# Side-chain chemistry at a nanobody interface with a catfish CARD protein

A surface rich in amides and charged groups is an awkward place to bind. Water already satisfies such groups, so a binder must replace the hydrogen bonds it displaces while finding few nonpolar patches to bury. This was the problem posed by a site of helices and loops on a CARD domain-containing protein from Siluroidei (catfishes), approached here with a 119-residue nanobody. All structures and binding effects below were computed, and none was measured.

Target, possibly one domain of the protein: METVRKNKVFLIDTLSADASIVLQHVQNDNIITRRDYNNLNQPNHTHEQIIIKLLDNVTNKGNDACHKFLQMLEKEELQEIFPQLKELFTPDHTSAERESRPAMAQATNQGKGD

Starting nanobody: QVQLVESGGGLVQAGGSLRLSCGASGTTLVLDLMGWYRQASGKQRELVASIDIDGTTFYADSVKGRFTISRDNAKNTVYLQMNSLKPEDTAVYYCKASEEREDEVDEYWGQGTQVTVSS

Co-folded model of the target and the binder:
Amino acid sequence: METVRKNKVFLIDTLSADASIVLQHVQNDNIITRRDYNNLNQPNHTHEQIIIKLLDNVTNKGNDACHKFLQMLEKEELQEIFPQLKELFTPDHTSAERESRPAMAQATNQGKGD
Amino acid sequence: QVQLVESGGGLVQAGGSLRLSCGASGTTLVLDLMGWYRQASGKQRELVASIDIDGTTFYADSVKGRFTISRDNAKNTVYLQMNSLKPEDTAVYYCKASEEREDEVDEYWGQGTQVTVSS
């Protein structure tokens, strides 16, 4: 949660390049519900507005949702789409990388791809 | 409770086709979201395609135009038609389903089916 809050501007700038694919991954990784997805995916909103609302939604869901969200962003699949995410998970940003625990990563990745 | 069983995997030559099926048992409710993930050896599991209860689909860029996802809500079954297969599509393919209850989402995973594409 604190990591998402501290990096909010960076995440908005990075993920606004393609909000649609971000919404697909957060829905398919069960970070948000299909109802949340429909509410966020409004045709009259910019990608930036969608990402702002998504980050607020994830933050409001609490620590477990934020942790799942950061684990999703750490995946190679997401870092290929958004190369700037590597800055968040490099050794210079070890606090975010160290919060990705092995047991949590395996439980999150088994069967659902994160 | 809910159990997902994949079928249709196997060995195929590049350029060939396979059709994966995944049936859900242990529930009479139509599942809110069904989809396919894949995991190649030494790689992380990645999202391939999904389809919601209304038939709205998503495809990863790597498979768009080659793969088609569909579902039969009466049977709680999801299908993945894989055409123009490439060696890069070689992976274990996992079925996933999600069931929403108010503010909660339950997720279910199959055991996986191997797809091997030879060059």

Numbering runs sequentially along each chain and follows no antibody convention. The site comprised target Ile21, Gln24, His25, the stretch from Gln27 to Arg35, and Lys75 to Glu77. The nanobody met it with all three CDR loops and part of its framework. Each mutant was compared with the parent, meaning the best design at that point, and every substitution was in the nanobody.

## CDR3 and CDR1 along the Gln27–Thr33 stretch

The first mutant was Val105Ile in CDR3, where valine rested against target Asn30 and Thr33. Predicted affinity rose, and the mutant became the parent. Isoleucine kept the same partners, and its extra carbon probably filled the space beside them more completely. A hydrogen bond from nanobody Tyr37 to target Asp29 was lost without cancelling the gain.

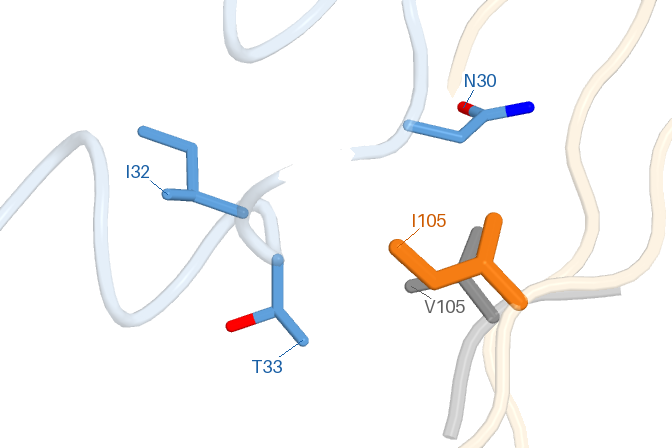
Val105Ile near target Asn30, Ile32 and Thr33, with the old side chain gray, the new one orange and target residues blue. Dashes in these pictures mark polar contacts in a single prediction; some don't hold up in repeat predictions, and the text doesn't count them.

In CDR1, Leu33Asn replaced a leucine that lay against target Gln27 and Asn28. Predicted binding was greatly reduced. The asparagine formed a hydrogen bond to Asn28, and the Tyr37 bond returned, but leucine's close contact with both target residues was gone. An amide of similar size was apparently a poor exchange for that nonpolar cover.

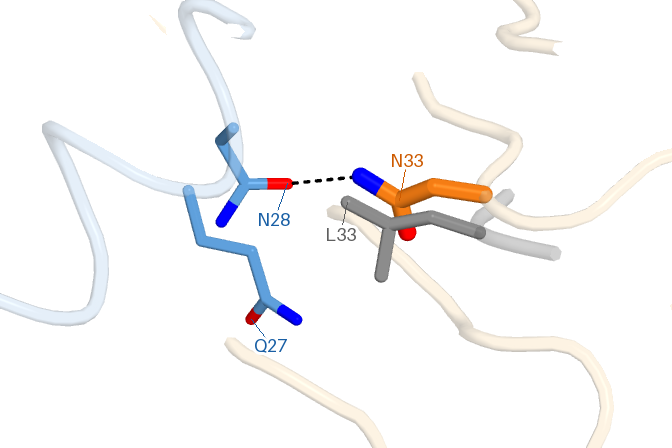
Leu33Asn with target Gln27 and Asn28.

Asp103Pro altered a CDR3 residue that had no lasting contact with the target. Predicted binding improved, and the proline was carried forward. It had no persistent partner either, so contacts did not explain the gain. Proline may have restrained the loop in a useful conformation, or removing a charge from this acidic loop may have helped.

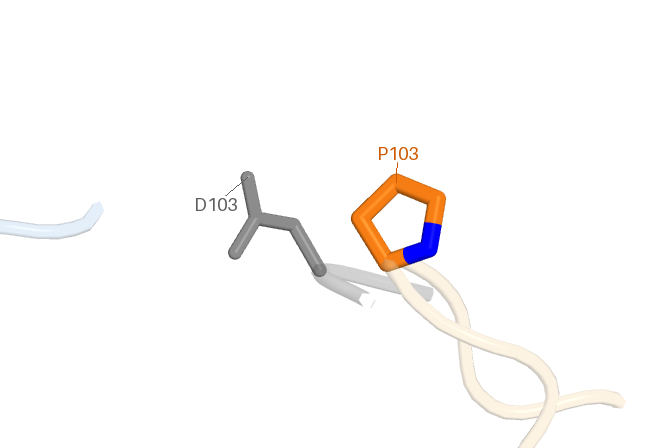
Asp103Pro, with no target residue close enough to be drawn.

Leu33His put an imidazole ring where leucine had covered target Gln27 and Asn28. Predicted affinity fell sharply. Histidine kept only the Gln27 contact, and nanobody Ile53, which touched target Arg34 in the parent, no longer did so. The flat, polar ring seemed unable to follow the surface as leucine had.

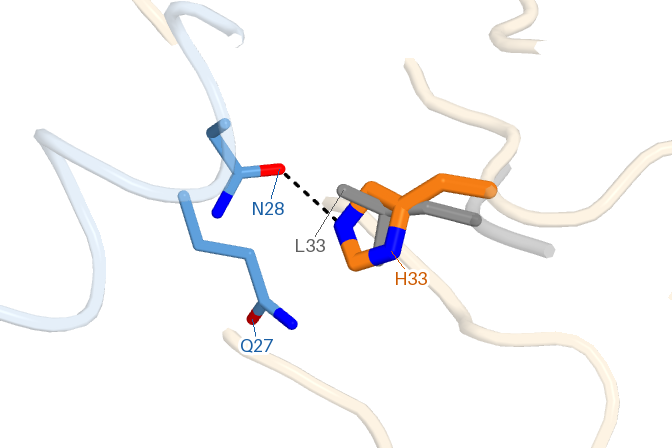
Leu33His beside target Gln27 and Asn28.

Ile105Val shortened the side chain lying against target Asn30 and Thr33, restoring the original residue with Pro103 now present. The result was a fall in predicted affinity. Valine reached the same partners, while Tyr37 regained its bond and nanobody Glu46 touched target Glu77. Comparisons in both directions thus favored isoleucine, probably for its fuller packing.

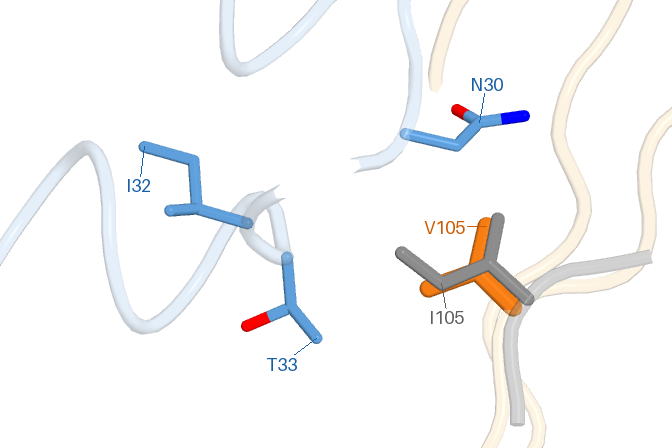
Ile105Val among target Asn30, Ile32 and Thr33.

## Contacts with Asn28, Asn30 and Arg34

Ser98 in CDR3 formed a hydrogen bond with target Asn30, and Ser98Asn exchanged its hydroxyl for an amide. Predicted binding was reduced. Asparagine still bonded to Asn30, and nanobody Lys96 added a bond to the same residue. A hydrogen bond alone was therefore insufficient, and the larger group may have fitted less comfortably.

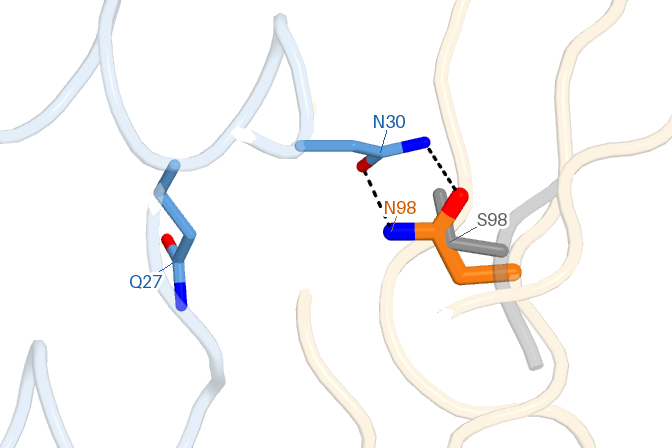
Ser98Asn with target Gln27 and Asn30.

Leu33Ala trimmed the side chain facing target Gln27 and Asn28 to a methyl group. A large drop in predicted affinity followed. Alanine made no sustained contact, the Ile53 contact with Arg34 disappeared, and nanobody Leu47 lost its backbone hydrogen bond to target Glu77. Gains at nanobody Tyr37 and Glu107 did not compensate for what was probably a gap in the interface.

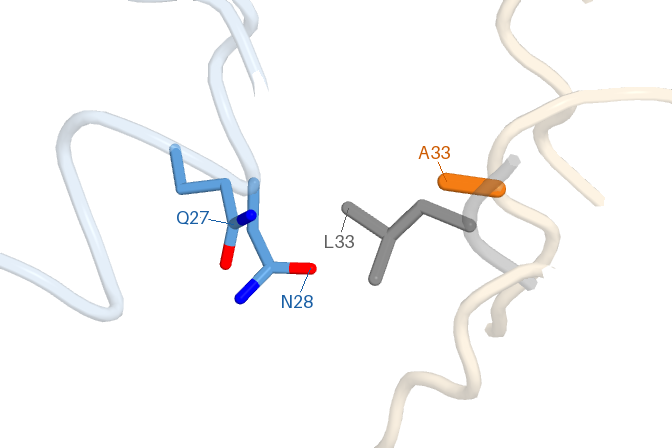
Leu33Ala opposite target Gln27 and Asn28.

Glu100Thr changed a CDR3 glutamate that lay along target Thr33 and Arg34 and hydrogen-bonded to the Arg34 backbone. Predicted affinity fell steeply. Threonine kept none of these interactions. It was presumably too short to span the distance, and it lacked a carboxylate to accept the backbone hydrogen bond.

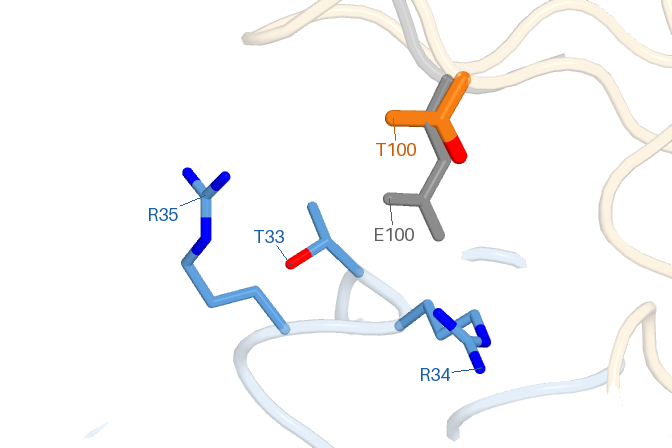
Glu100Thr near target Thr33, Arg34 and Arg35.

With Leu33Gln, a flexible amide took the place of the leucine against target Gln27 and Asn28. Predicted binding was strongly reduced. Glutamine touched Asn28 and hydrogen-bonded to it, but lost Gln27. Elsewhere, Tyr37 regained its bond and Ile105 reached target Ile32, while Ile53 left Arg34. As with asparagine, a polar bond apparently could not replace leucine's broader fit.

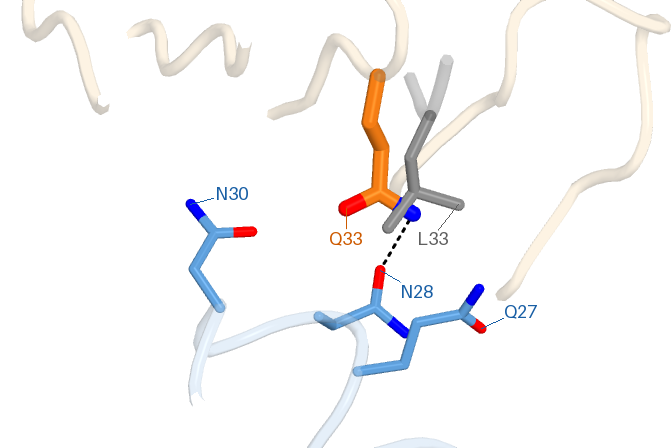
Leu33Gln with target Gln27, Asn28 and Asn30.

Glu99Tyr introduced an aromatic ring at a CDR3 position with no regular target partner. Predicted binding was essentially unchanged, and the parent was retained. Tyrosine also stayed clear of the target, which probably explained the tolerance. The Tyr37 bond to Asp29 reappeared without evident benefit.

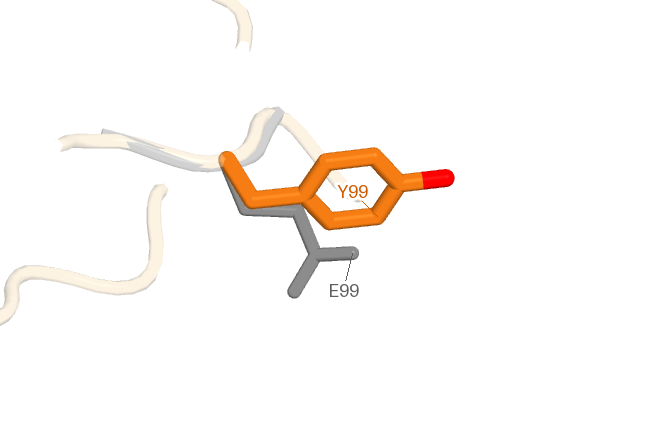
Glu99Tyr, with no target residue near enough to be shown.

Ser98Ala removed the hydroxyl that bonded to target Asn30. Predicted affinity fell. Alanine only grazed Asn30, although Lys96 gained a bond to that residue and Glu46 met Glu77. Together with the asparagine mutant, this suggested that both the small size of serine and its hydroxyl were useful.

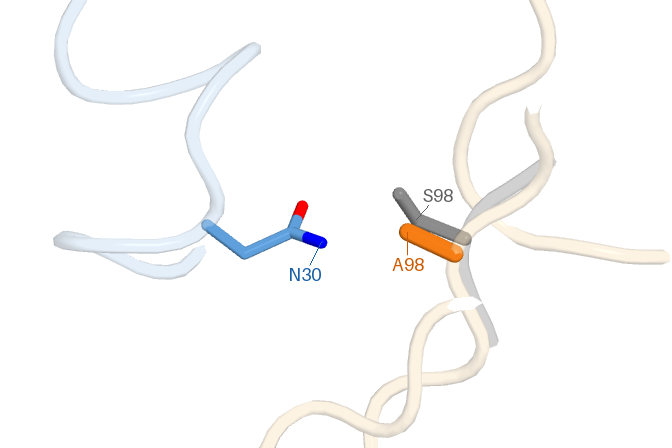
Ser98Ala beside target Asn30.

## CDR2 and CDR1 around Asn28

Ser50 in CDR2 hydrogen-bonded to target Asn28, and Ser50Ala deleted its hydroxyl. Predicted binding was severely reduced. The complex could not be modelled reliably, so no new contacts could be assigned. Such a response to the loss of one oxygen suggested that this bond helped to position the nanobody.

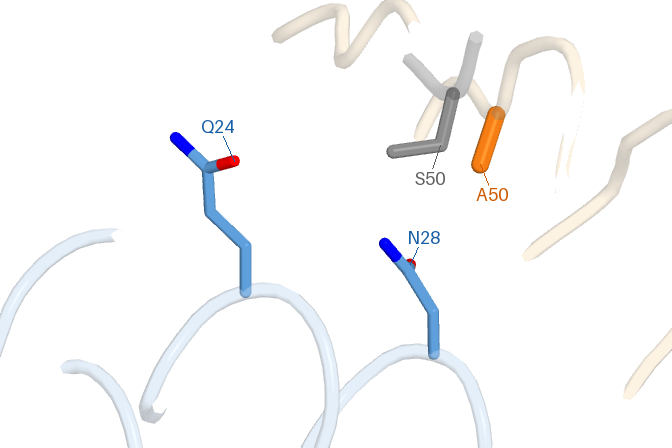
Ser50Ala with target Gln24 and Asn28.

Leu33Arg placed a long, positively charged side chain where leucine met target Gln27 and Asn28. Predicted affinity fell, though less than with the earlier replacements of Leu33. Arginine kept both contacts and added a hydrogen bond to the Gln27 backbone, while Ile53 lost Arg34. Its aliphatic stem may have partly imitated leucine, at the cost of bringing a positive charge near Arg34.

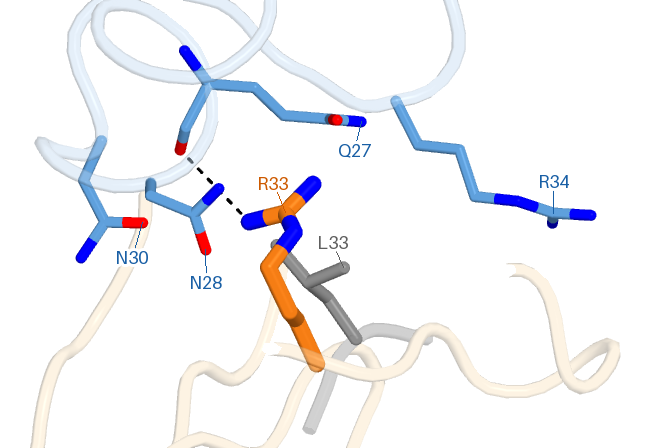
Leu33Arg among target Gln27, Asn28, Asn30 and Arg34.

Ser50His substituted a bulky hydrogen-bonding ring for the hydroxyl that engaged target Asn28. The loss of predicted affinity was large. Again the binding arrangement was too uncertain for contacts to be read. With alanine and histidine both disfavored, the position appeared to need a group that was polar and also compact.

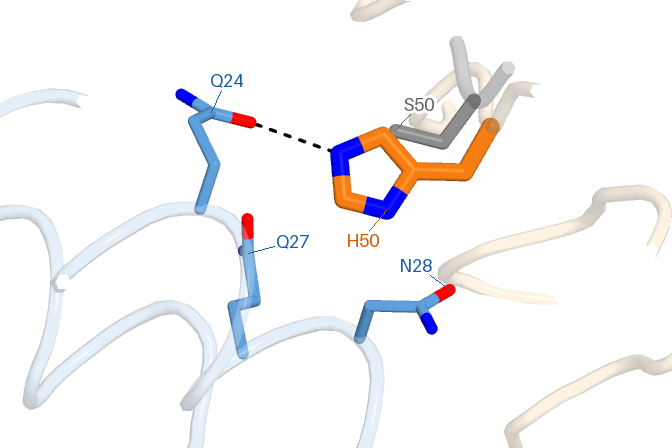
Ser50His near target Gln24, Gln27 and Asn28.

## The approach to Asn30 and Arg34

Ser98His enlarged the residue that hydrogen-bonded to target Asn30. Predicted affinity fell markedly, further than with asparagine or alanine. Histidine leaned against Asn28 and Asn30 but made no hydrogen bond. It probably combined the drawbacks of the other two replacements, excess bulk and a missing polar link.

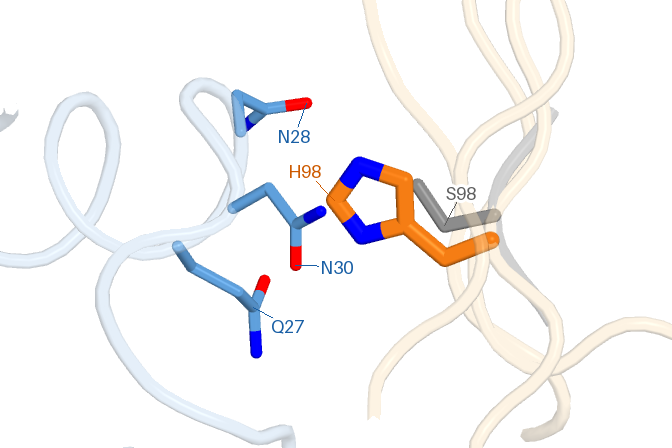
Ser98His with target Gln27, Asn28 and Asn30.

Glu107Ser shortened and neutralized another CDR3 residue that hydrogen-bonded to target Asn30. Predicted binding was improved, and this mutant became the parent. Serine made only marginal contact with Asn30, but Lys96 now bonded to it and Glu46 touched Glu77. Both gains had also appeared in less favorable mutants, so they were not a sufficient explanation. Removing a carboxylate near target Asp29, or the cost of stripping water from it, may have contributed.

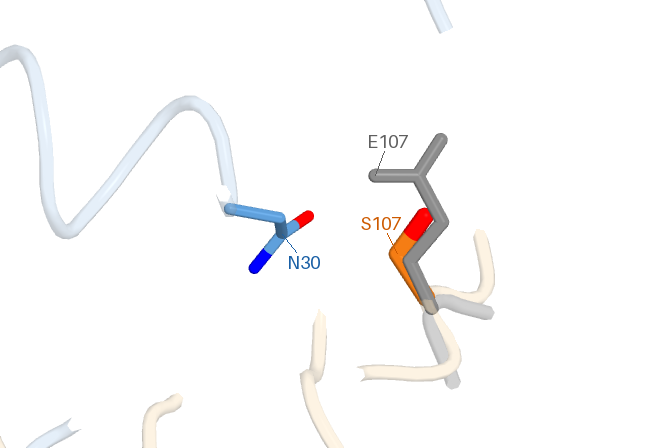
Glu107Ser beside target Asn30.

Leu33Val offered a shorter, still nonpolar side chain in place of the leucine against target Gln27 and Asn28. Predicted binding was much reduced. The nanobody shifted on the target, and valine touched Arg34 instead. Nanobody Asp32 gained a salt bridge to Arg34, while nanobody Asp52 lost its contact there. Nonpolar character was evidently insufficient without leucine's reach and shape.

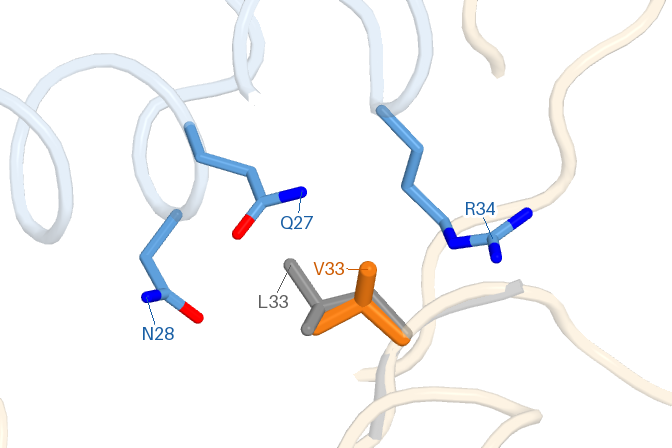
Leu33Val with target Gln27, Asn28 and Arg34.

Glu100Asp removed one methylene from the glutamate that lay along target Thr33 and Arg34 and bonded to the Arg34 backbone. Predicted affinity fell, but less than it had with threonine. Aspartate kept the backbone bond and the Thr33 contact, whereas both it and Ile53 stopped packing against Arg34. The carboxylate thus seemed to provide part of the benefit, and glutamate's length the remainder.

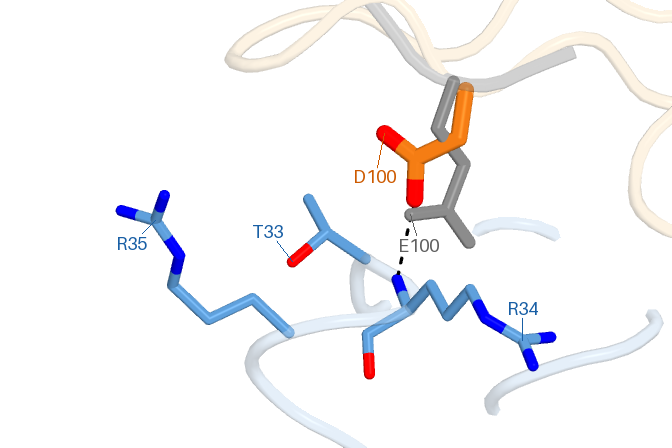
Glu100Asp near target Thr33, Arg34 and Arg35.

## The assembled interface

The best design carried Asp103Pro + Val105Ile + Glu107Ser, all in CDR3. Its predicted affinity was far above that of the starting nanobody, and its interface was modelled with confidence.

Final nanobody: QVQLVESGGGLVQAGGSLRLSCGASGTTLVLDLMGWYRQASGKQRELVASIDIDGTTFYADSVKGRFTISRDNAKNTVYLQMNSLKPEDTAVYYCKASEEREPEIDSYWGQGTQVTVSS

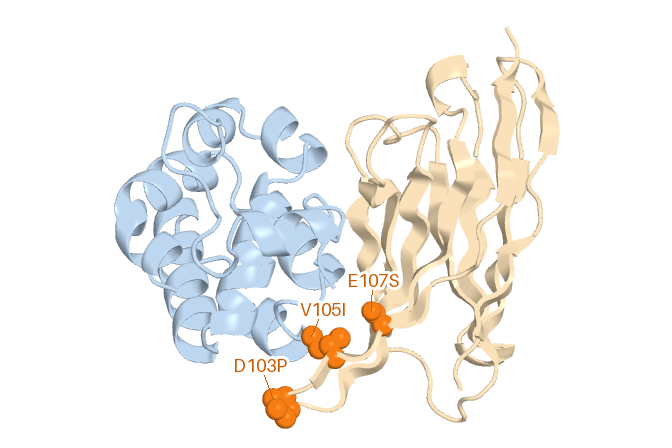
The final complex, with the target pale blue, the nanobody pale orange and side chains that differ from the start as orange spheres.

The predictions favored a binder that closely surrounded target Asn28. Leucine at position 33 covered it together with Gln27, and outperformed every smaller, polar or charged alternative tried. Serine at position 50 supplied a compact hydrogen-bonding partner, while nanobody Tyr37 and Lys96 bonded to the Asn28 backbone.

Around target Asn30 and Thr33, the preference was for a small hydroxyl at position 98, isoleucine over valine at 105, and serine over glutamate at 107. Target Arg34 was best served by a full-length glutamate at 100. Away from the target, proline was favored at 103, and position 99 tolerated tyrosine.

Other contacts in the final model were not tested by substitution. Nanobody Asp54 and Glu102 formed salt bridges with target Arg34 and Arg35, respectively, and Phe58 covered target Ile21 and Gln24. Framework Gln44, Glu46 and Leu47 engaged the target's Glu76–Glu77 edge, with Leu47 also resting against His25 and Asn28.

The changes to avoid, according to the predictions, were trading the fit of Leu33 for a hydrogen bond, enlarging Ser50 or Ser98 or removing their hydroxyls, and shortening Glu100 or Ile105. Even on this polar surface, side chains of the appropriate length and shape were favored over those that merely added hydrogen bonds.